A helical minibinder against a polymerase beta nucleotidyltransferase domain

The target was a polymerase beta nucleotidyltransferase domain-containing protein from Actinomycetota, and the sequence used may represent just one domain of it. Its binding site combined a cluster of acidic residues with nonpolar patches spread over several helices.

Target sequence: MTDVATRTTEAIEALQRRGAVFAYLHGSRATGTARPTSDIDIAAYFGGRAPQAFEILLPSGVDLLVLDDAPLEIAGRIALHGSLLFETDREARVVWEATTRKIYLDELPRINRAHREFTDAVRHGR

Starting minibinder, 82 residues in three helices: MSEAELRAAHKVISRKFLAPWERVKALAQGGDPVALDAAIYQTFVKGHVFGELINRFEKVGIEFTPEQQRYVDAYEEMRRAQ

Predicted complex (target, then binder):
């Protein structure tokens, strides 16, 4: 059974081999709420013709999100709160992060409204 | 991917889809708002990450349980609201 640090390092190497420009840790391990069995949530940006997440072989327990086509709510939260794992092009990462944060914060009232509507639907048995 | 690989993936992915969804259902009944927001985020992330495989499951005739179908429907509605 391979530990979290080793699986994360192997994932980083695999992503870099596939041309990832930068990647973030997100989810419970980025917020410090992870349990030993929690997934390792990694989000990666490819900057060109991005692969589908399932096309990249990664260590067990690593879930990949491709940032290139991620919905704004996901990308924005990662741009604000994700922990940078690596970057091979710092300018590309800074531009993506700043641009994504700006758009996300501008759209946040609509996103919050959508969350309330989703929660209300769940509460009423949908 | 072969049909056998898709069936194996379906079992794993179904668990990953349902866990945060179950948290959303529980927390929507008056749970901690911060925890609810985190569970909604994870539901959206897992649905986005694995959504392409859902289409492949349909093509080989892998059926969803009613609970899995409710998750798929809720995810699609939330995605459309974006």
């Amino acid at each position: 059974m391979t530990d979290v640090a080793t699986r994360t390092t192997e994932a980083i190497e695999a992503l870099q081999r596939r041309g990832a420009v930068f990647a973030y840790l997100h989810g419970s391990r980025a917020t410090g709420t992870a349990r030993p069995t929690s997934d390792i949530d990694i989000a990666a940006y490819f900057g060109g013709r991005a692969p589908q997440a399932f096309e990249i072989l990664l260590p067990s327990g690593v879930d990949l999100l491709v940032l290139d086509d991620a919905p704004l709510e996901i990308a924005g939260r990662i741009a604000l709160h994700g922990s940078l794992l690596f970057e091979t092009d710092r300018e590309a990462r800074v531009v993506w992060e700043a641009t994504t944060r700006k758009i996300y914060l501008d759209e946040l009232p609509r996103i919050n409204r959508a969350h309330r509507e989703f929660t209300d639907a769940v509460r009423h048995g949908r | 991917m072969s049909e056998a690989e898709l069936r194996a993936a379906h079992k794993v992915i179904s668990r990953k889809f349902l866990a945060p969804w179950e948290r959303v259902k529980a927390l929507a009944q008056g749970g901690d708002p911060v925890a609810l927001d985190a569970a909604i985020y994870q539901t959206f992330v897992k649905g986005h990450v694995f959504g392409e495989l859902i289409n492949r499951f349909e093509k080989v005739g892998i059926e969803f349980t009613p609970e899995q179908q409710r998750y798929v429907d809720a995810y699609e509605e939330m995605r459309r609201a974006q």

All structures and outcomes described here were predicted, and none rests on a binding measurement.

In the starting model, the binder's second helix supplied most of the interface, setting Tyr41, Phe44, Val45 and His48 around target Ile74. Binder Lys16 and Lys46 paired with the acidic cluster, while binder Trp21 lay against target Phe118 and Val122. Each trial applied mutations chosen by a script to the best binder so far, called the parent.

The first trial made His48Phe in the second helix, where the histidine touched target Ala70, Pro71 and Ile74. The variant scored level with the parent and was not kept. Phenylalanine retained those neighbours and also reached target Leu65 and Asp69, but the broader footprint brought no evident advantage.

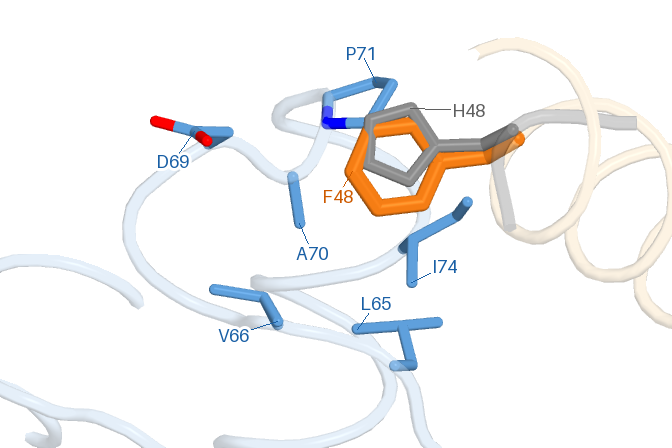
His48Phe near target Leu65, Pro71 and Ile74, with the old side chain gray, the new one orange and target residues blue. Dashes in these pictures mark polar contacts in a single prediction; the text follows the consensus of the predictions, so the two can differ.

The second trial combined Glu22Gln and Ala28Val in the first helix. Glu22 had no persistent partner, whereas Ala28 touched target Val122 and made a backbone hydrogen bond to target Arg123. The pair scored above the parent, and both mutations were carried forward. Val28 preserved these interactions and added packing against Arg123, although binder Lys25 lost contact with Val122. The larger nonpolar side chain may have filled this edge better, but its effect was not separated from the loss of charge at position 22.

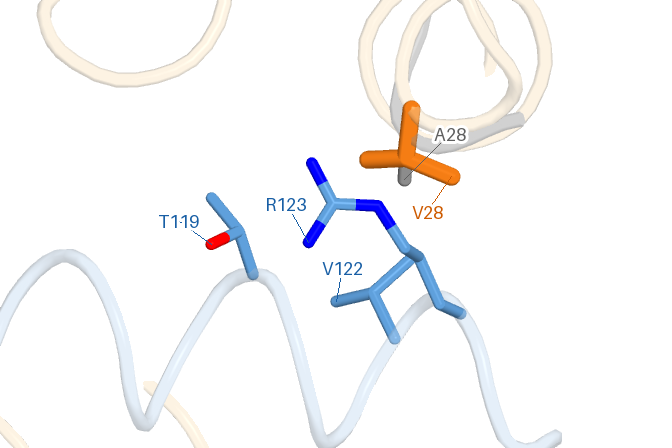
Ala28Val beside target Thr119, Val122 and Arg123.

In the third trial, Ala74Lys replaced a third-helix alanine that rested against target Phe118. The design scored about the same, so the parent stood. Lysine still touched Phe118 and formed a hydrogen bond to the backbone of target Arg126. Such a bond may gain little when it must displace water and restrain a flexible side chain.

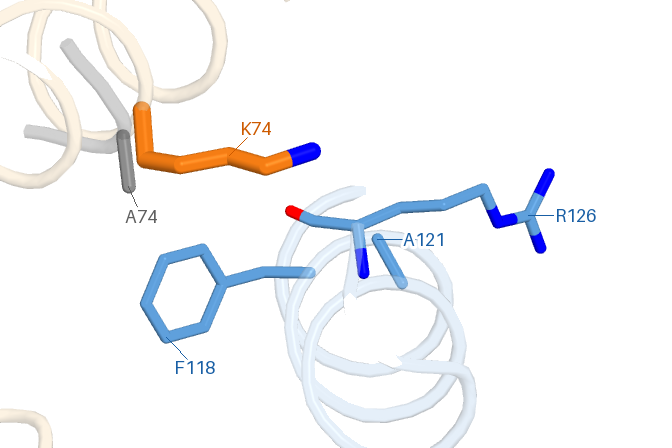
Ala74Lys with target Phe118, Ala121 and Arg126.

The fourth trial, Arg56Ile, changed a second-helix arginine lying against target Phe54. It scored on a par with the parent and was set aside. Isoleucine only grazed the ring, which suggested that close packing from this position was dispensable.

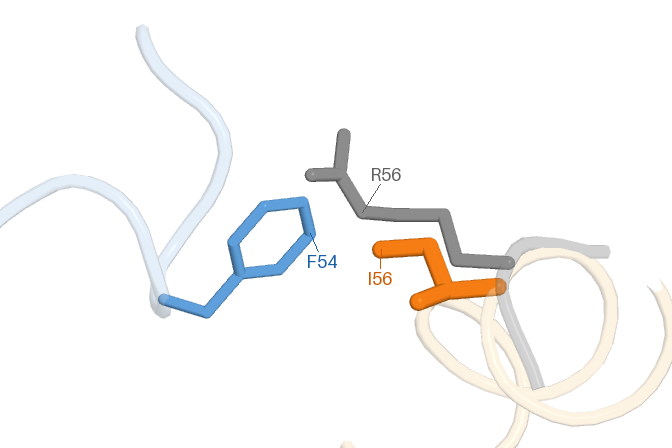
Arg56Ile next to target Phe54.

Arg70Lys, the fifth trial, altered a third-helix residue with no lasting target contact. The result was a tie, and arginine stayed. Lysine preserved the charge and likewise found no partner. Binder Leu53 and Arg56 lost their contacts with target Phe54 at no apparent cost.

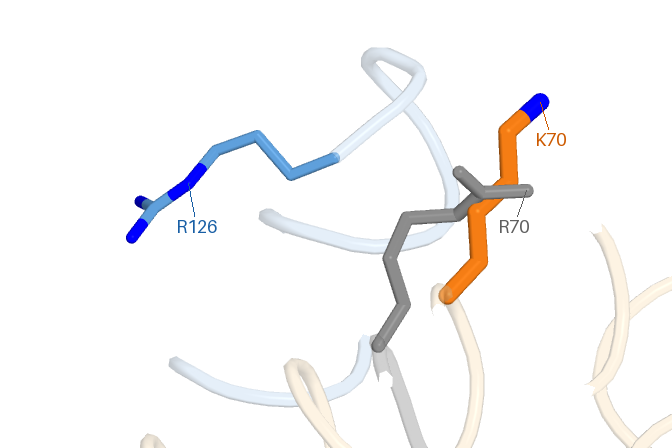
Arg70Lys shown with target Arg126.

The sixth trial paired His48Phe with Glu76Arg. In this parent, His48 touched target Asp69 and Pro71, while Glu76 on the third helix had no regular partner. The variant scored above the parent and replaced it. Phe48 spread across target Leu65, Asp69, Ala70, Pro71 and Ile74, and Arg76 stayed out of the interface. Binder Val49 also met target Leu65, and binder Arg79 met target Pro71. A phenyl ring suits this largely nonpolar patch, yet His48Phe alone had made no difference earlier. The gain could therefore have come from the charge reversal, the combination or the changed background.

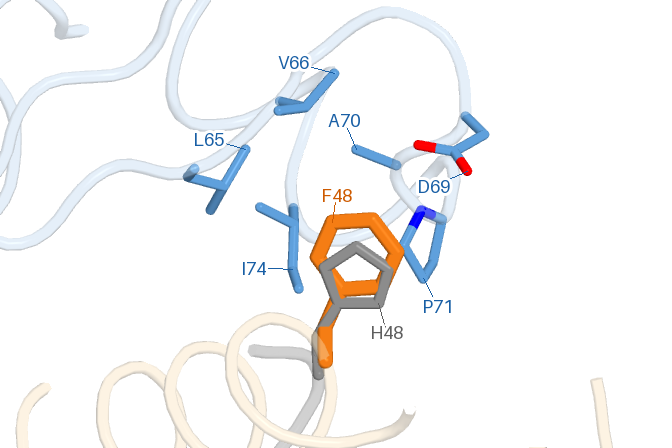
His48Phe among target Leu65, Asp69, Ala70, Pro71 and Ile74.

The seventh trial introduced Pro33Glu and Glu58Lys at second-helix positions that did not consistently touch the target. It scored below the parent and was dropped. Neither new residue found a partner, and the losses elsewhere included the salt bridge from binder Lys46 to target Asp39 and the contact of binder Val49 with target Leu65. An indirect effect on the helix or its charge distribution was plausible, with neither mutation isolated.

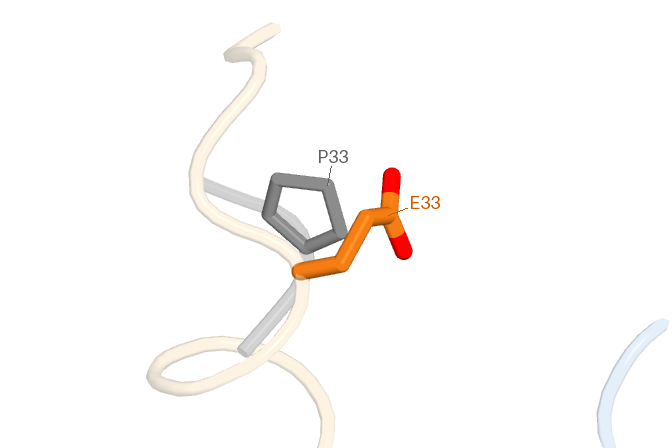
Pro33Glu, with no target residue near enough to be drawn.

In the eighth trial, Ile40Val shortened a second-helix side chain that sat against target His115, Phe118 and Thr119. This design scored above the parent, and Val40 was retained. Valine touched His115 and Phe118 but no longer Thr119, which binder Leu36 now reached. Binder Asp37 gained a hydrogen bond to target His115, while binder Tyr41 lost one to target His26. Removing a single carbon may have let the helix settle more comfortably while keeping the contact nonpolar.

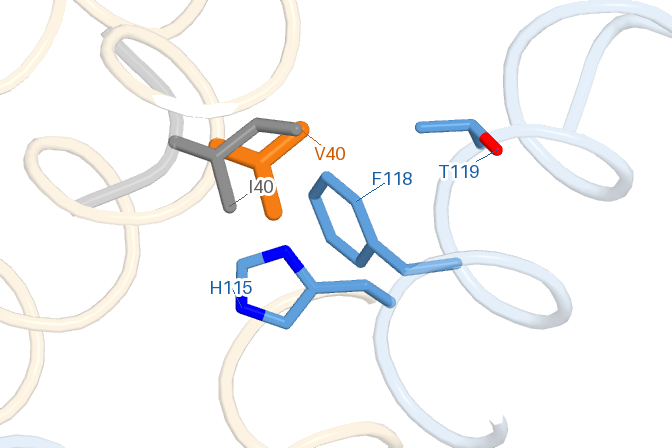
Ile40Val facing target His115, Phe118 and Thr119.

Leu36Tyr and Val49Ala made up the ninth trial, both in the second helix. Leu36 had touched target Thr119, and Val49 target Leu65. Together they scored below the parent and were discarded. Tyrosine still met Thr119, but alanine left Leu65 and only brushed target Ala53 and Leu64. Binder Trp21 also came away from target Phe118. Poorer nonpolar packing was a likely cause, though either mutation could have been responsible.

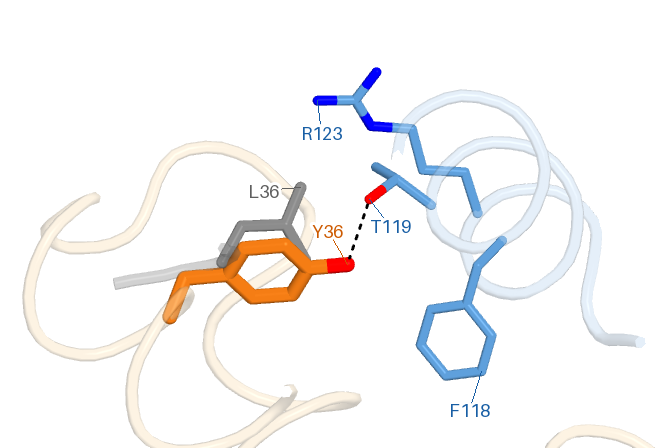
Leu36Tyr near target Phe118, Thr119 and Arg123.

The tenth trial made Val40Glu and Val49Lys, replacing one valine beside target His115 and Phe118 and another beside target Leu65. The variant scored far below the parent and was rejected. Both new residues found polar partners: Glu40 hydrogen-bonded to target His115 and Thr119, and Lys49 formed a salt bridge with target Asp63. These bonds probably failed to repay the cost of stripping water from one or both charges, and several nonpolar contacts elsewhere disappeared as well.

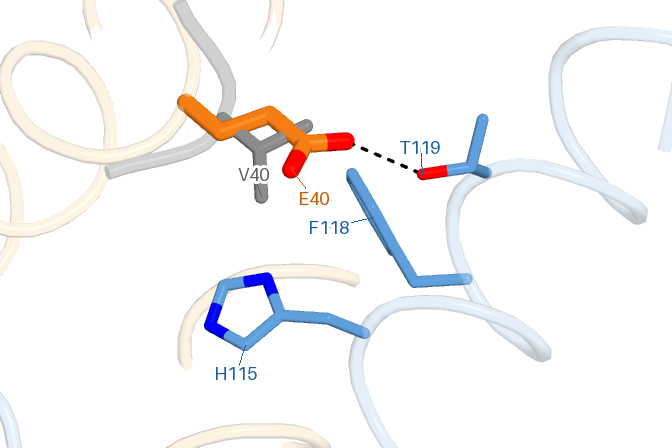
Val40Glu with target His115, Phe118 and Thr119.

Pro20Ala, the eleventh trial, changed a first-helix residue that had no sustained contact with the target. It scored far above the parent and was adopted. Alanine did not engage the target either, but binder Met1, Leu6 and Lys16 gained packing against target Glu55, Phe54 and Asp63, respectively, while some contacts with target His115, Thr119 and Val122 lapsed. Proline lacks the amide hydrogen needed for helical hydrogen bonding, so its replacement probably made the helix more regular and changed how it met the target.

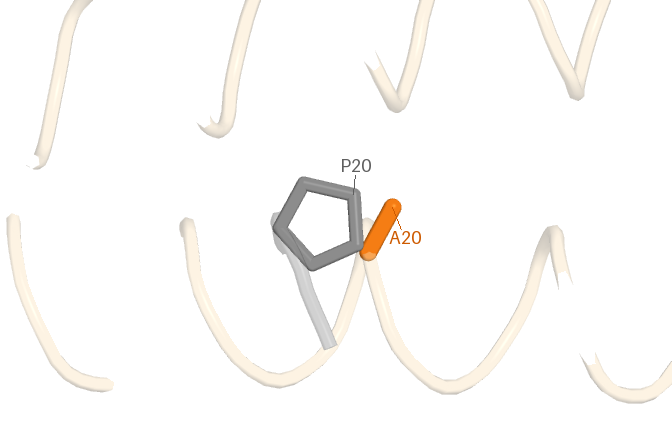
Pro20Ala, with no target residue within drawing distance.

The twelfth trial was Arg56His. The arginine by then touched target Phe54, hydrogen-bonded to target Gln52 and formed a salt bridge with target Glu55. The variant scored level with the parent, which remained in place. Histidine kept only the Phe54 contact, so the arginine's polar interactions appeared to contribute little.

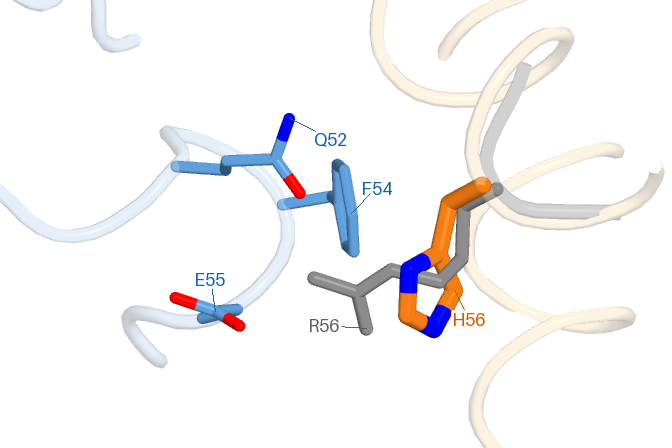
Arg56His beside target Gln52, Phe54 and Glu55.

The thirteenth trial joined Ala26Arg, at a first-helix position without a stable partner, to Met78Phe, where the third helix met target Phe118. Scoring about the same as the parent, it was not pursued. Arg26 stayed unengaged and Phe78 lay against Phe118, with no sign that an aromatic ring served better than methionine.

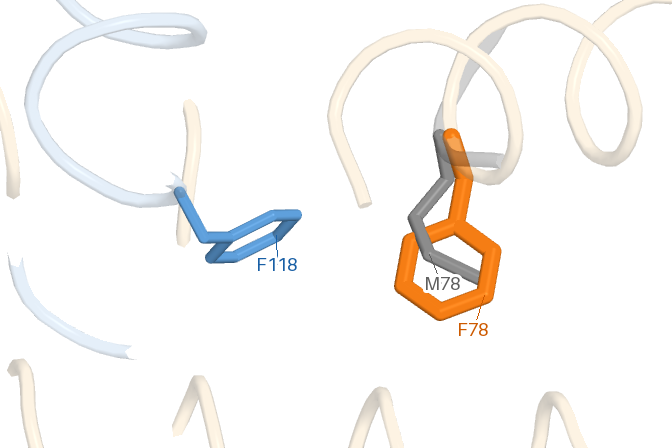
Met78Phe next to target Phe118.

In the fourteenth trial, Lys25Leu accompanied Glu58Lys. Lys25 on the first helix only skimmed target Val122, and Glu58 lay outside the interface. The design scored far below the parent and was abandoned. Leu25 remained marginal and Lys58 found no partner, while binder Met1, Leu6 and Val49 lost contact with target Glu55, Phe54 and Ala53, respectively. Contacts at the mutated positions did not explain the fall. Glu58Lys had now appeared in two losing pairs, which made it suspect without proving it responsible.

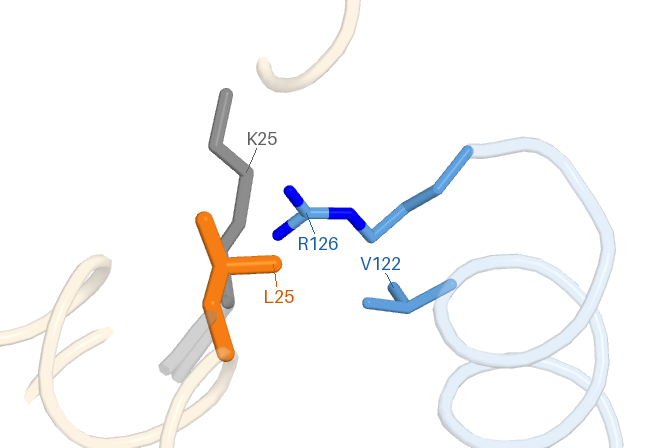
Lys25Leu shown with target Val122 and Arg126.

The fifteenth trial combined Phe48Ile and Ala81Met. Phe48 covered target Leu65, Asp69, Ala70 and Pro71, and Ala81 on the third helix touched target Phe118. The pair scored even with the parent and was not retained. Ile48 kept only Leu65 and Pro71, whereas Met81 extended from Phe118 to target Ala121, Val122, Gly125 and Arg126. A loss at one position may have offset a gain at the other, or both may have been neutral.

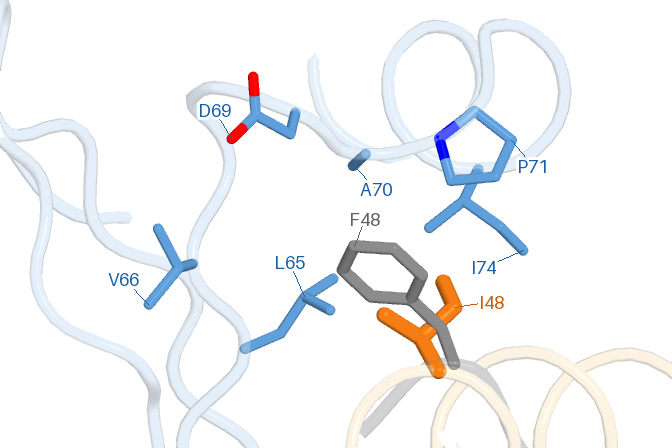
Phe48Ile near target Leu65, Asp69, Ala70 and Pro71.

Gln42Ala and Gln82Met formed the sixteenth trial. Gln42 on the second helix hydrogen-bonded to target Asp41, and the terminal Gln82 rested on target Phe118. The variant scored much as the parent did, and both glutamines stayed. Alanine gave up the hydrogen bond while methionine maintained the Phe118 contact, suggesting that the bond was not essential.

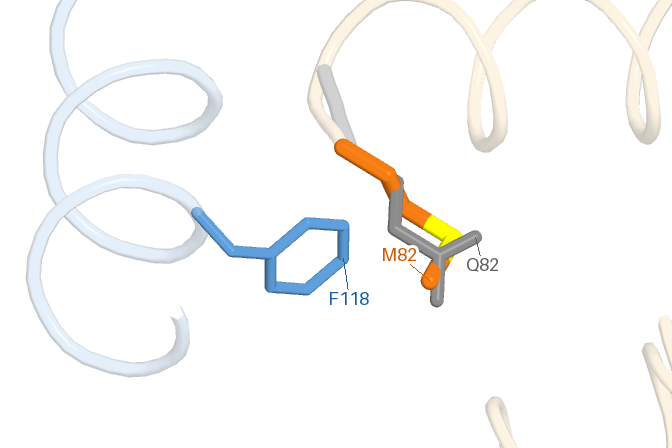
Gln82Met beside target Phe118.

The seventeenth trial, Phe44Tyr, added a hydroxyl to a second-helix ring that touched target Ile74 and Phe118. It tied with the parent and was left out. Tyrosine kept both neighbours and also reached target Glu73, so the shared aromatic ring probably did most of the work.

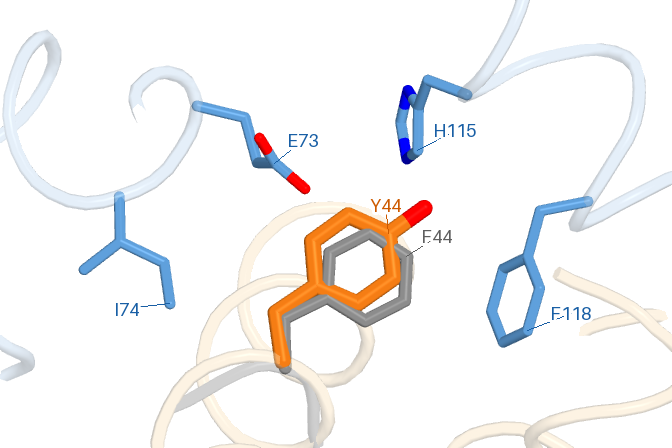
Phe44Tyr among target Glu73, Ile74, His115 and Phe118.

The eighteenth trial made Tyr41Phe and Glu52Gln in the second helix. Tyr41 lay against target His26, Ile74 and Arg77 and again hydrogen-bonded to that histidine, while Glu52 sat near the like charge of target Asp69. The design scored level with the parent and did not replace it. Phe41 lost His26 but reached target Ile78, and Gln52 hydrogen-bonded to Asp69. Relief of repulsion may have balanced the lost interactions, although neither mutation was tested alone.

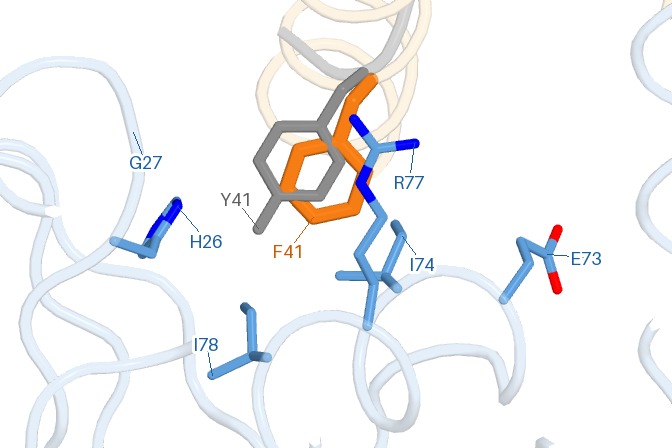
Tyr41Phe with target His26, Ile74, Arg77 and Ile78.

The best design overall came from the eleventh trial and carried Pro20Ala, Glu22Gln, Ala28Val, Ile40Val, His48Phe and Glu76Arg. It scored far above the starting design, and its interface was predicted with confidence.

Final sequence: MSEAELRAAHKVISRKFLAAWQRVKALVQGGDPVALDAAVYQTFVKGFVFGELINRFEKVGIEFTPEQQRYVDAYREMRRAQ

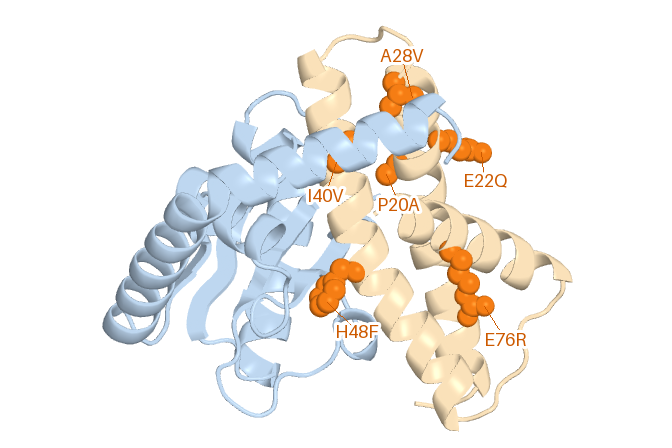
The whole final complex, with the target pale blue, the binder pale orange and side chains that differ from the start as orange spheres.

For this target, the predictions favored a binder with a largely nonpolar face on its second helix. That face offered a compact valine at position 40 to target His115 and Phe118, aromatic rings at 41 and 44 and a valine at 45 around target Ile74, and a sizeable hydrophobic residue at 48 over target Leu65 and Pro71. Binder Trp21 and Val28 extended the packing to target Val122. Binder Lys16 and Lys46 complemented the cluster of target Asp39, Asp41 and Asp63, and binder Asp37 paired with target Arg77, although these charged residues, like binder Trp21 and Val45, were never varied.

The clearest single preference was for alanine over proline at binder position 20, away from the interface, whereas position 56 tolerated quite different side chains. The predictions disfavored charging positions 40 and 49 together, shrinking 49 while enlarging 36, and both combinations containing Glu58Lys, with each warning resting on paired mutations. On balance, they favored regular helices and well-fitted nonpolar side chains over simply adding contacts.